Student: How does a binder cope with a site where greasy side chains lie among charged ones? Covering the first kind is usually favorable, but taking water away from the second has a price. The target is a DUF86 domain-containing protein from Geobacteraceae, and the binder is a 65-residue helical minibinder.

Target sequence: MSSERDIRDYLVDMNDALQSIREFTQDMSYDEFCNDKKTIYAVTRAFEILGEAAKHVDEGTRCRYPGVPWRMIAGMRDKLIHEYFGIALDIVWSSVQEDLPELQRDLEPVLEELVKNYA

Starting binder: MSEFERLLDEIEEALDEALEDGDPDLGLHLWSAKNRAKTNPTPETKARLRRLYARFKRLRRRRRR

Predicted complex (target, then binder):
């Protein structure tokens, strides 16, 4: 039975999911994204992994790194699963293009402090 | 309290409401812009935040109908 307590695994999952979203949408236009159901599903799965991992990050860590939108990310998982692809796809697209790279950079010090230094 | 500080408080409250209402997709971009303007308050970051907040409010109203 696997351990539920290793925050480092959850943080790695978050970083990997962010990287996957960037790769899945690389060299894609907004119009192509909206018409590519496979890519929308892949992005949704990556947000699911990101959201589940974020839920397992303890409140102390969340408070130390308030630049990461822990609760908003967790909520995105539930919203994107087949409910309303068309309502906010332009906002999701804007976030993927403009905000997730910055979020990945903001997550780097968390990874360095808690994962790389404690390995 | 400055006008900008009041705006930040207003936006934080609106984002909390959006999360409770099941609208995190509408708020993610706005949340990022809020944090950027809070840590680096320039005319540019503030202006972008105001534009994104206005758009966020329009989209929220559309969903509430």
């Amino acid at each position: 039975m696997s351990s539920e307590r290793d925050i480092r695994d959850y943080l790695v999952d978050m970083n990997d999911a962010l990287q996957s979203i960037r790769e899945f949408t690389q060299d894609m236009s907004y119009d192509e994204f909206c018409n590519d159901k496979k890519t929308i599903y892949a992005v949704t799965r990556a947000f699911e992994i990101l959201g589940e991992a974020a839920k397992h990050v303890d409140e102390g860590t969340r408070c130390r790194y308030p630049g990461v939108p822990w609760r908003m990310i967790a909520g995105m998982r539930d919203k994107l699963i087949h409910e309303y692809f068309g309502i906010a796809l332009d906002i999701v697209w804007s976030s993927v293009q403009e905000d997730l790279p910055e979020l990945q950079r903001d997550l780097e010090p968390v990874l360095e402090e808690l994962v790389k230094n404690y390995a | 309290m400055s006008e900008f500080e009041r705006l930040l408080d207003e936006i934080e409250e609106a984002l909390d409401e959006a999360l409770e209402d099941g609208d995190p997709d509408l708020g993610l971009h706005l949340w990022s812009a809020k944090n950027r303007a809070k840590t680096n308050p320039t005319p540019e970051t503030k202006a972008r935040l105001r534009r994104l907040y206005a758009r966020f409010k329009r989209l929220r109203r559309r969903r509430r109908r």

Tutor: Every structure and binding effect we discuss is predicted, not measured. Each design makes substitutions in the template, meaning the best binder so far, and is compared with it.

Student: Is the binder worse after D25I than at the start?

Tutor: No, it is predicted to bind better, and it becomes the template. On binder helix 2, D25 lies against the target's M76, K79 and A88, whereas isoleucine reaches the target's F47, L80 and V92. A hydrocarbon side chain probably suits this nonpolar patch better than a carboxylate, which is costly to bury. The gain comes even though binder D23 loses its salt bridge to target K79.

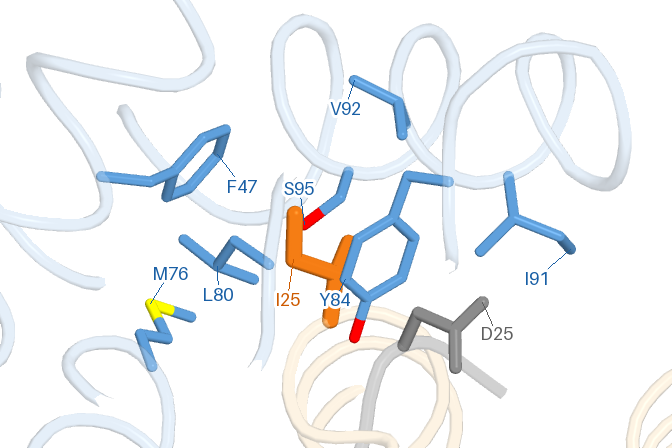
D25I, with the old side chain in gray, the new one in orange, and target residues including F47, L80 and V92 in blue. Throughout, dashed lines are the polar contacts of just the one model drawn; some don't hold up in repeat predictions, and the text doesn't count them.

Student: Suppose I25A is introduced. What happens to binding?

Tutor: It is predicted to weaken greatly, so I25 stays. The alanine variant cannot be placed on the target with confidence, which leaves no new contacts to read. Presumably a methyl group is too short to reach the target's F47, L80 and V92 as isoleucine does.

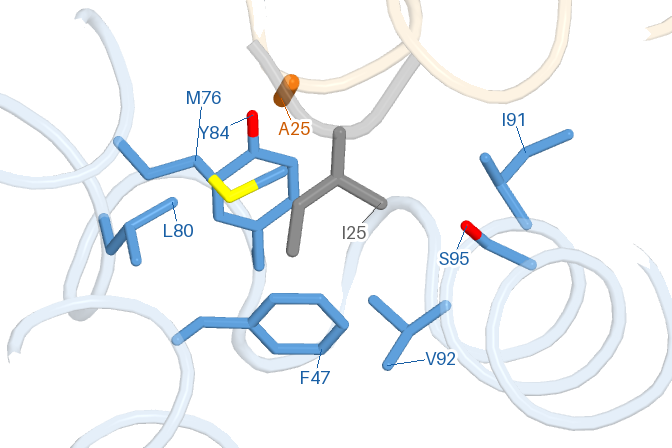
I25A laid onto the earlier design's pose, near target F47, L80 and V92.

Student: How does S32M alter the interaction?

Tutor: The modelled interaction is enhanced, and M32 joins the template. Serine, on helix 2, touches only target D99, while methionine extends to E102 and L103 as well. Binder L28 also gains contact with target L103. The long, flexible side chain likely helps by covering that leucine and the carbon stems of the acidic residues.

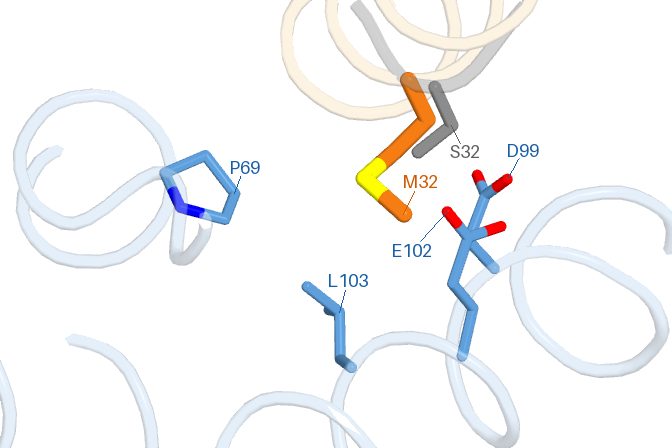
S32M beside target P69, D99, E102 and L103.

Student: Would L28M disrupt binding?

Tutor: No, predicted binding looks undisturbed, and the template keeps leucine. L28, on helix 2, rests against the target's P69, M76 and L103. Methionine retains only M76, but its binder neighbors pick up contacts, including H29 with target S95 and M32 with target P69. The losses and gains may cancel.

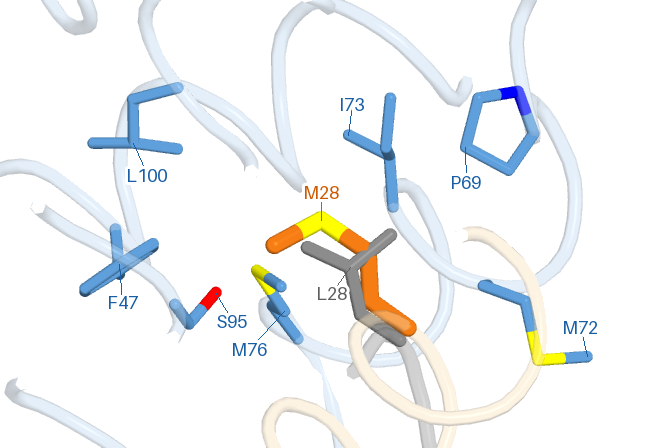
L28M among target residues including P69, M72 and M76.

Student: With F4L/W31F, would you call the binder stronger or weaker?

Tutor: Neither; it is computed to be comparable, and the pair is not kept. Position 4, on helix 1, makes no lasting contact with the target in either form. On helix 2, F31 covers the target's P69 and M72 just as tryptophan does, suggesting that a smaller aromatic ring can serve.

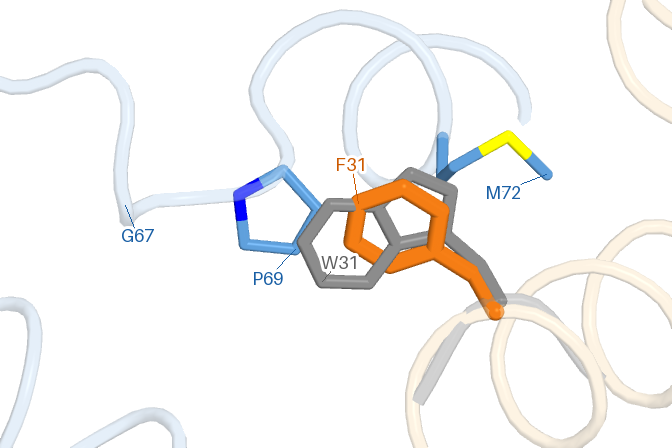
W31F next to target G67, P69 and M72.

Student: Is the L28M/N35Y variant a weaker or stronger partner?

Tutor: Weaker, the prediction suggests, so the template stands. M28 keeps the target's P69 and M76 but gives up L103. On helix 2, N35 has no steady partner, while tyrosine reaches the target's loop at P66 and G67. Meanwhile binder R36 loses its hydrogen bond to the backbone of target E98. Since L28M alone changes little, suspicion falls on the tyrosine or the combination. Added contact need not mean a better fit.

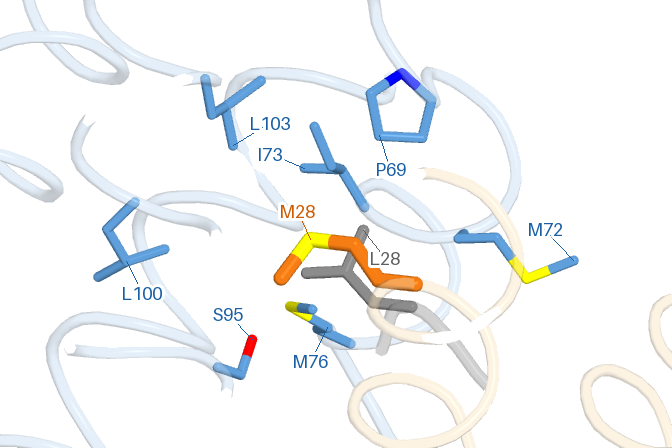
L28M with target P69, M76 and L103 among its surroundings.

Student: Does W31A make a worse binder than the template?

Tutor: Yes, it is predicted to bind worse, and W31 stays. Tryptophan lies against the target's P69 and M72, which alanine only grazes, and binder L28 loses target L103. Aromatic faces pack well against proline and methionine, so removing the ring probably leaves that surface poorly covered.

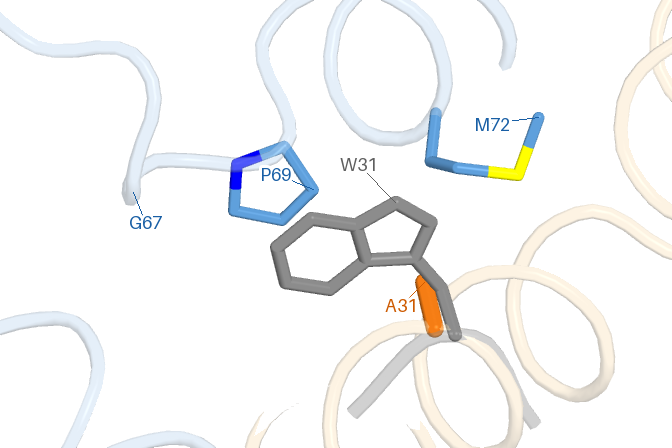
W31A beside target G67, P69 and M72.

Student: Suppose we introduce L19G. What happens then?

Tutor: Probably little change in computed binding, and L19 is retained. This helix 1 leucine touches the target's R71 and M72 and makes a backbone hydrogen bond to target K79. Glycine holds none of these steadily, so the contacts do not explain why the cost is so small.

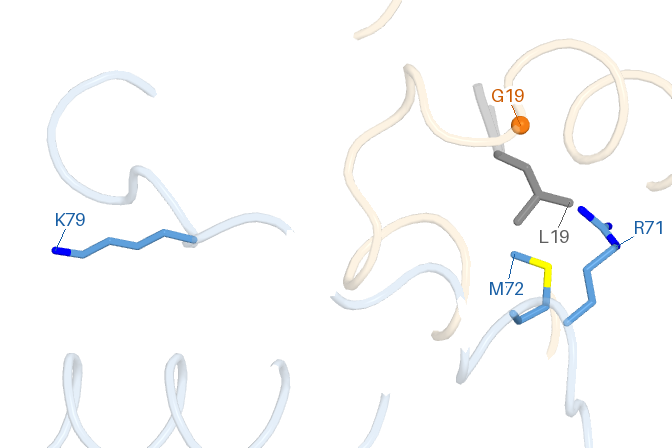
L19G near target R71, M72 and K79.

Student: What does D16N do to the interaction?

Tutor: It leaves the predicted interaction essentially unaltered and is not adopted. On helix 1, D16 forms a salt bridge with target R71, and asparagine makes a hydrogen bond instead. A neutral polar partner seems to be enough for that arginine.

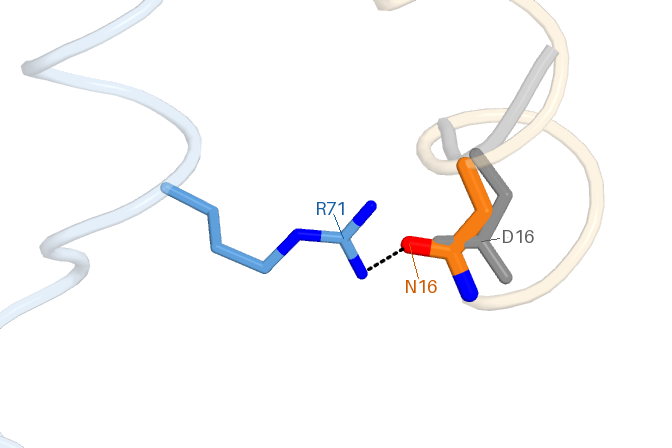
D16N alongside target R71.

Student: Would E20D disrupt binding?

Tutor: No, binding looks undisturbed in the prediction, and the template is unchanged. Both acids, on helix 1, only brush target K79, so shortening the side chain probably has little to affect.

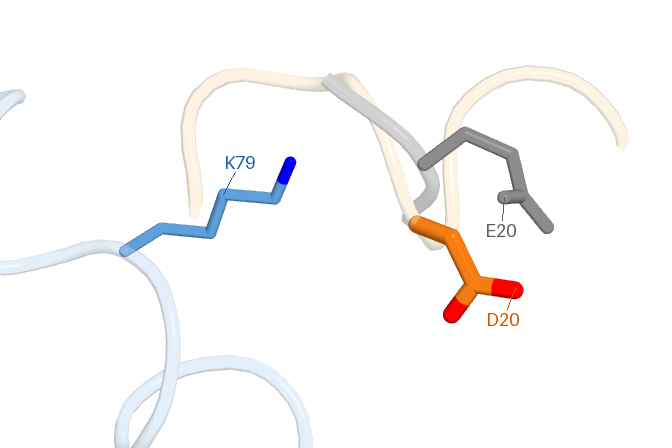
E20D near target K79.

Student: If I25L/R36A is made, is the result stronger or weaker?

Tutor: Much weaker, as modelled, and neither substitution is kept. In the template, I25 touches the target's F47, I81 and V92; leucine trades I81 for M76. R36, on helix 2, forms salt bridges with target D99 and E102 and a hydrogen bond to the backbone of E98, all of which alanine loses. Binder H29 also loses its packing against target D99, and binder L28 against target L103. Losing the arginine's network is a plausible cause, but neither substitution appears alone, so leucine's different branching may matter too.

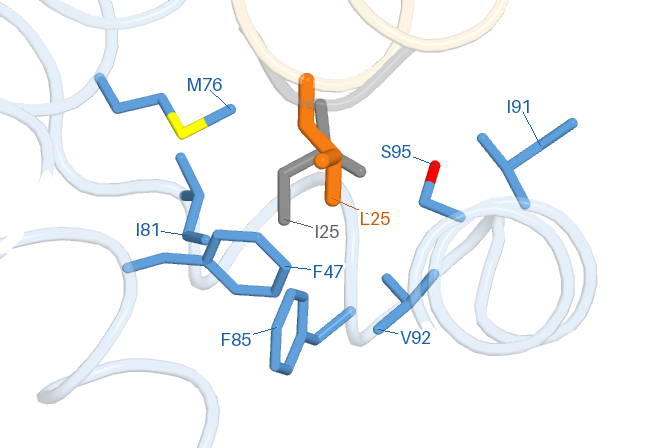
I25L among target residues including F47, M76, I81 and V92.

Student: Is the D23N variant a weaker or stronger partner?

Tutor: Apparently neither, by prediction, so D23 remains. In the loop before binder helix 2, aspartate has no persistent contact in the template, while asparagine leans on target Y84. That extra touch seems to add little.

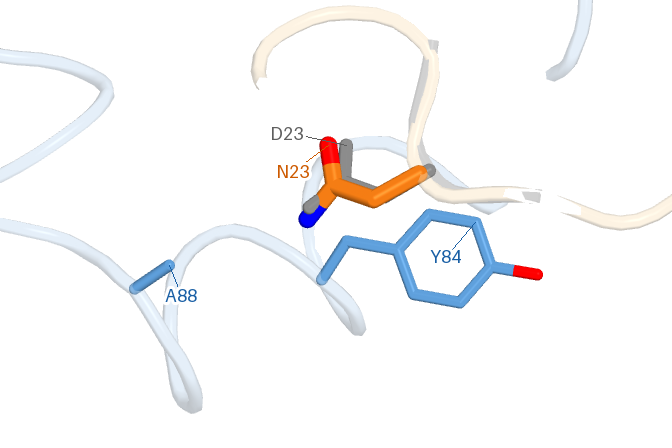
D23N beside target Y84 and A88.

Student: Is the binder worse after R62A?

Tutor: No, it is expected to bind about the same, and the template stays as it is. Neither arginine nor alanine at this helix 3 position engages the target steadily, which fits the lack of effect.

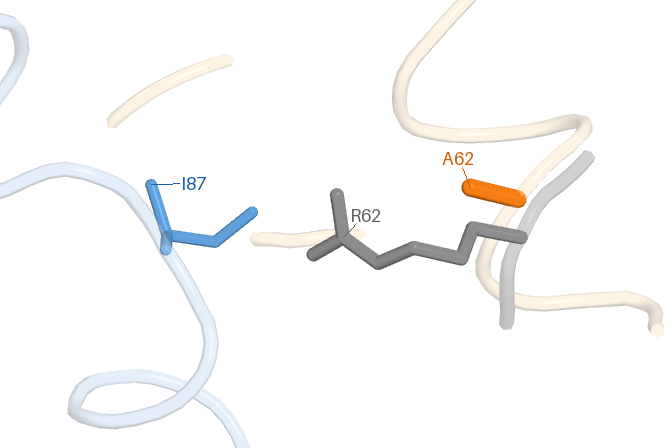
R62A with target I87.

Student: Suppose L28S is introduced. How does binding respond?

Tutor: It is predicted to weaken sharply, and serine is not adopted. Leucine sits against the target's P69, M76 and L103, while the variant has no reliable modelled placement. Given that methionine is tolerated here, the likely trouble is that serine is too small and polar for these greasy surroundings.

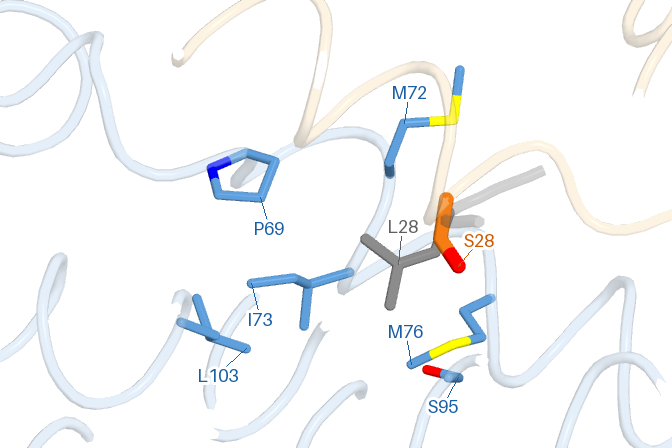
L28S with target residues including P69, M76 and L103.

Student: How does L15I/L28M alter the interaction?

Tutor: The predicted interaction is enhanced, and both substitutions enter the template. On helix 1, position 15 touches target M72 before and after. M28 keeps the target's P69 and M76 and exchanges L103 for M72. Binder P24 also gains target G75, and binder H29 gains target S95 and E98. The new side chains may fit together around M72. L28M alone is neutral, but without a design carrying only L15I, we cannot separate that substitution's own effect from cooperation.

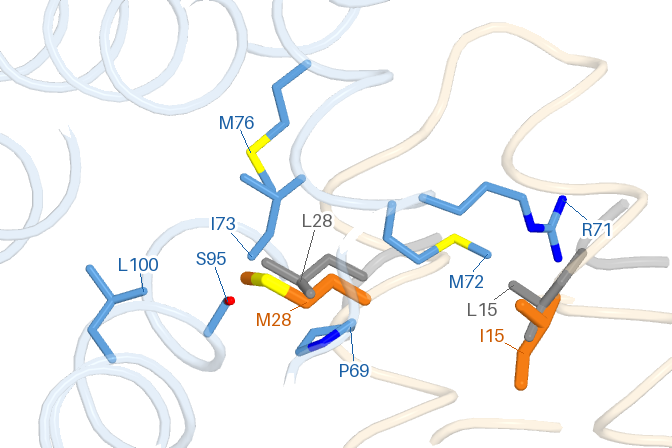
L15I/L28M near target residues including P69, R71, M72 and M76.

Student: Would W31F disrupt binding in this template?

Tutor: No, modelled binding looks undisturbed, and tryptophan is retained. W31 now rests on the target's G67 and P69. Phenylalanine keeps both and adds V68, although binder M28 loses target M72. Again, either ring seems able to cover this loop.

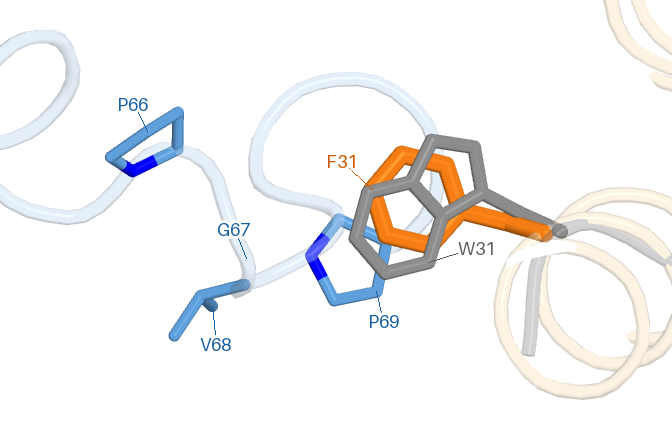
W31F beside target P66, G67, V68 and P69.

Student: With W31A/K57D, would you call the binder stronger or weaker?

Tutor: Far weaker, by prediction, so the pair is dropped. Alanine loses tryptophan's contact with target G67 and hardly reaches P69, and binder M28 loses target M72. Position 57, on helix 3, has no stable target contact as lysine or aspartate. The missing ring probably contributes, since W31A alone hurts the earlier template. The larger drop here could reflect K57D or the changed template; the contacts do not settle it.

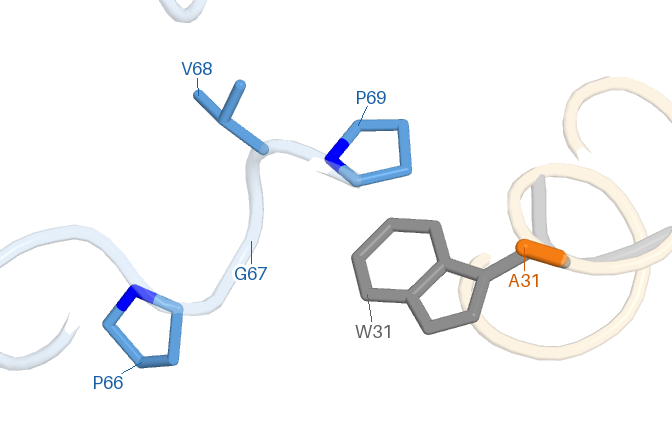
W31A next to target P66, G67, V68 and P69.

Student: Which design is best overall?

Tutor: The one carrying L15I/D25I/L28M/S32M. It is predicted to bind far better than the start, and its interface is modelled with confidence.

Its sequence: MSEFERLLDEIEEAIDEALEDGDPILGMHLWMAKNRAKTNPTPETKARLRRLYARFKRLRRRRRR

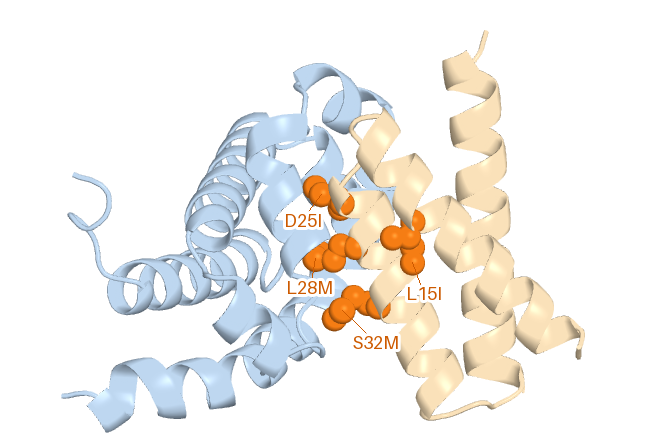
The whole final complex, with the target in pale blue, the binder in pale orange, and the side chains of L15I/D25I/L28M/S32M as orange spheres.

Student: So what does this target want from a binder?

Tutor: The predictions favor a helix 2 with substantial nonpolar side chains: isoleucine at 25 against the target's F47, L80 and V92; leucine or methionine at 28 against target P69 and M76; an aromatic ring at 31 over the target's P69 loop; and methionine at 32 reaching target L103. Methionine at 28 comes out ahead when paired with isoleucine at 15, with both touching target M72.

Around that core, the best design meets charge with polar partners. Binder H29 hydrogen-bonds to target D99, and binder R36 pairs with target D99 and E102. Binder R48 and R55 pair with target E98 and D90, respectively. None of these binder residues is varied alone, so their individual worth is uncertain. Binder positions 16, 19, 20, 23 and 62 each tolerate the one substitution tried.

The predictions argue against aspartate or alanine at 25, serine at 28 and alanine at 31, and against the combinations I25L/R36A, L28M/N35Y and W31A/K57D. They favor filling the nonpolar center with side chains large enough to reach it, while keeping partners for the acidic edge.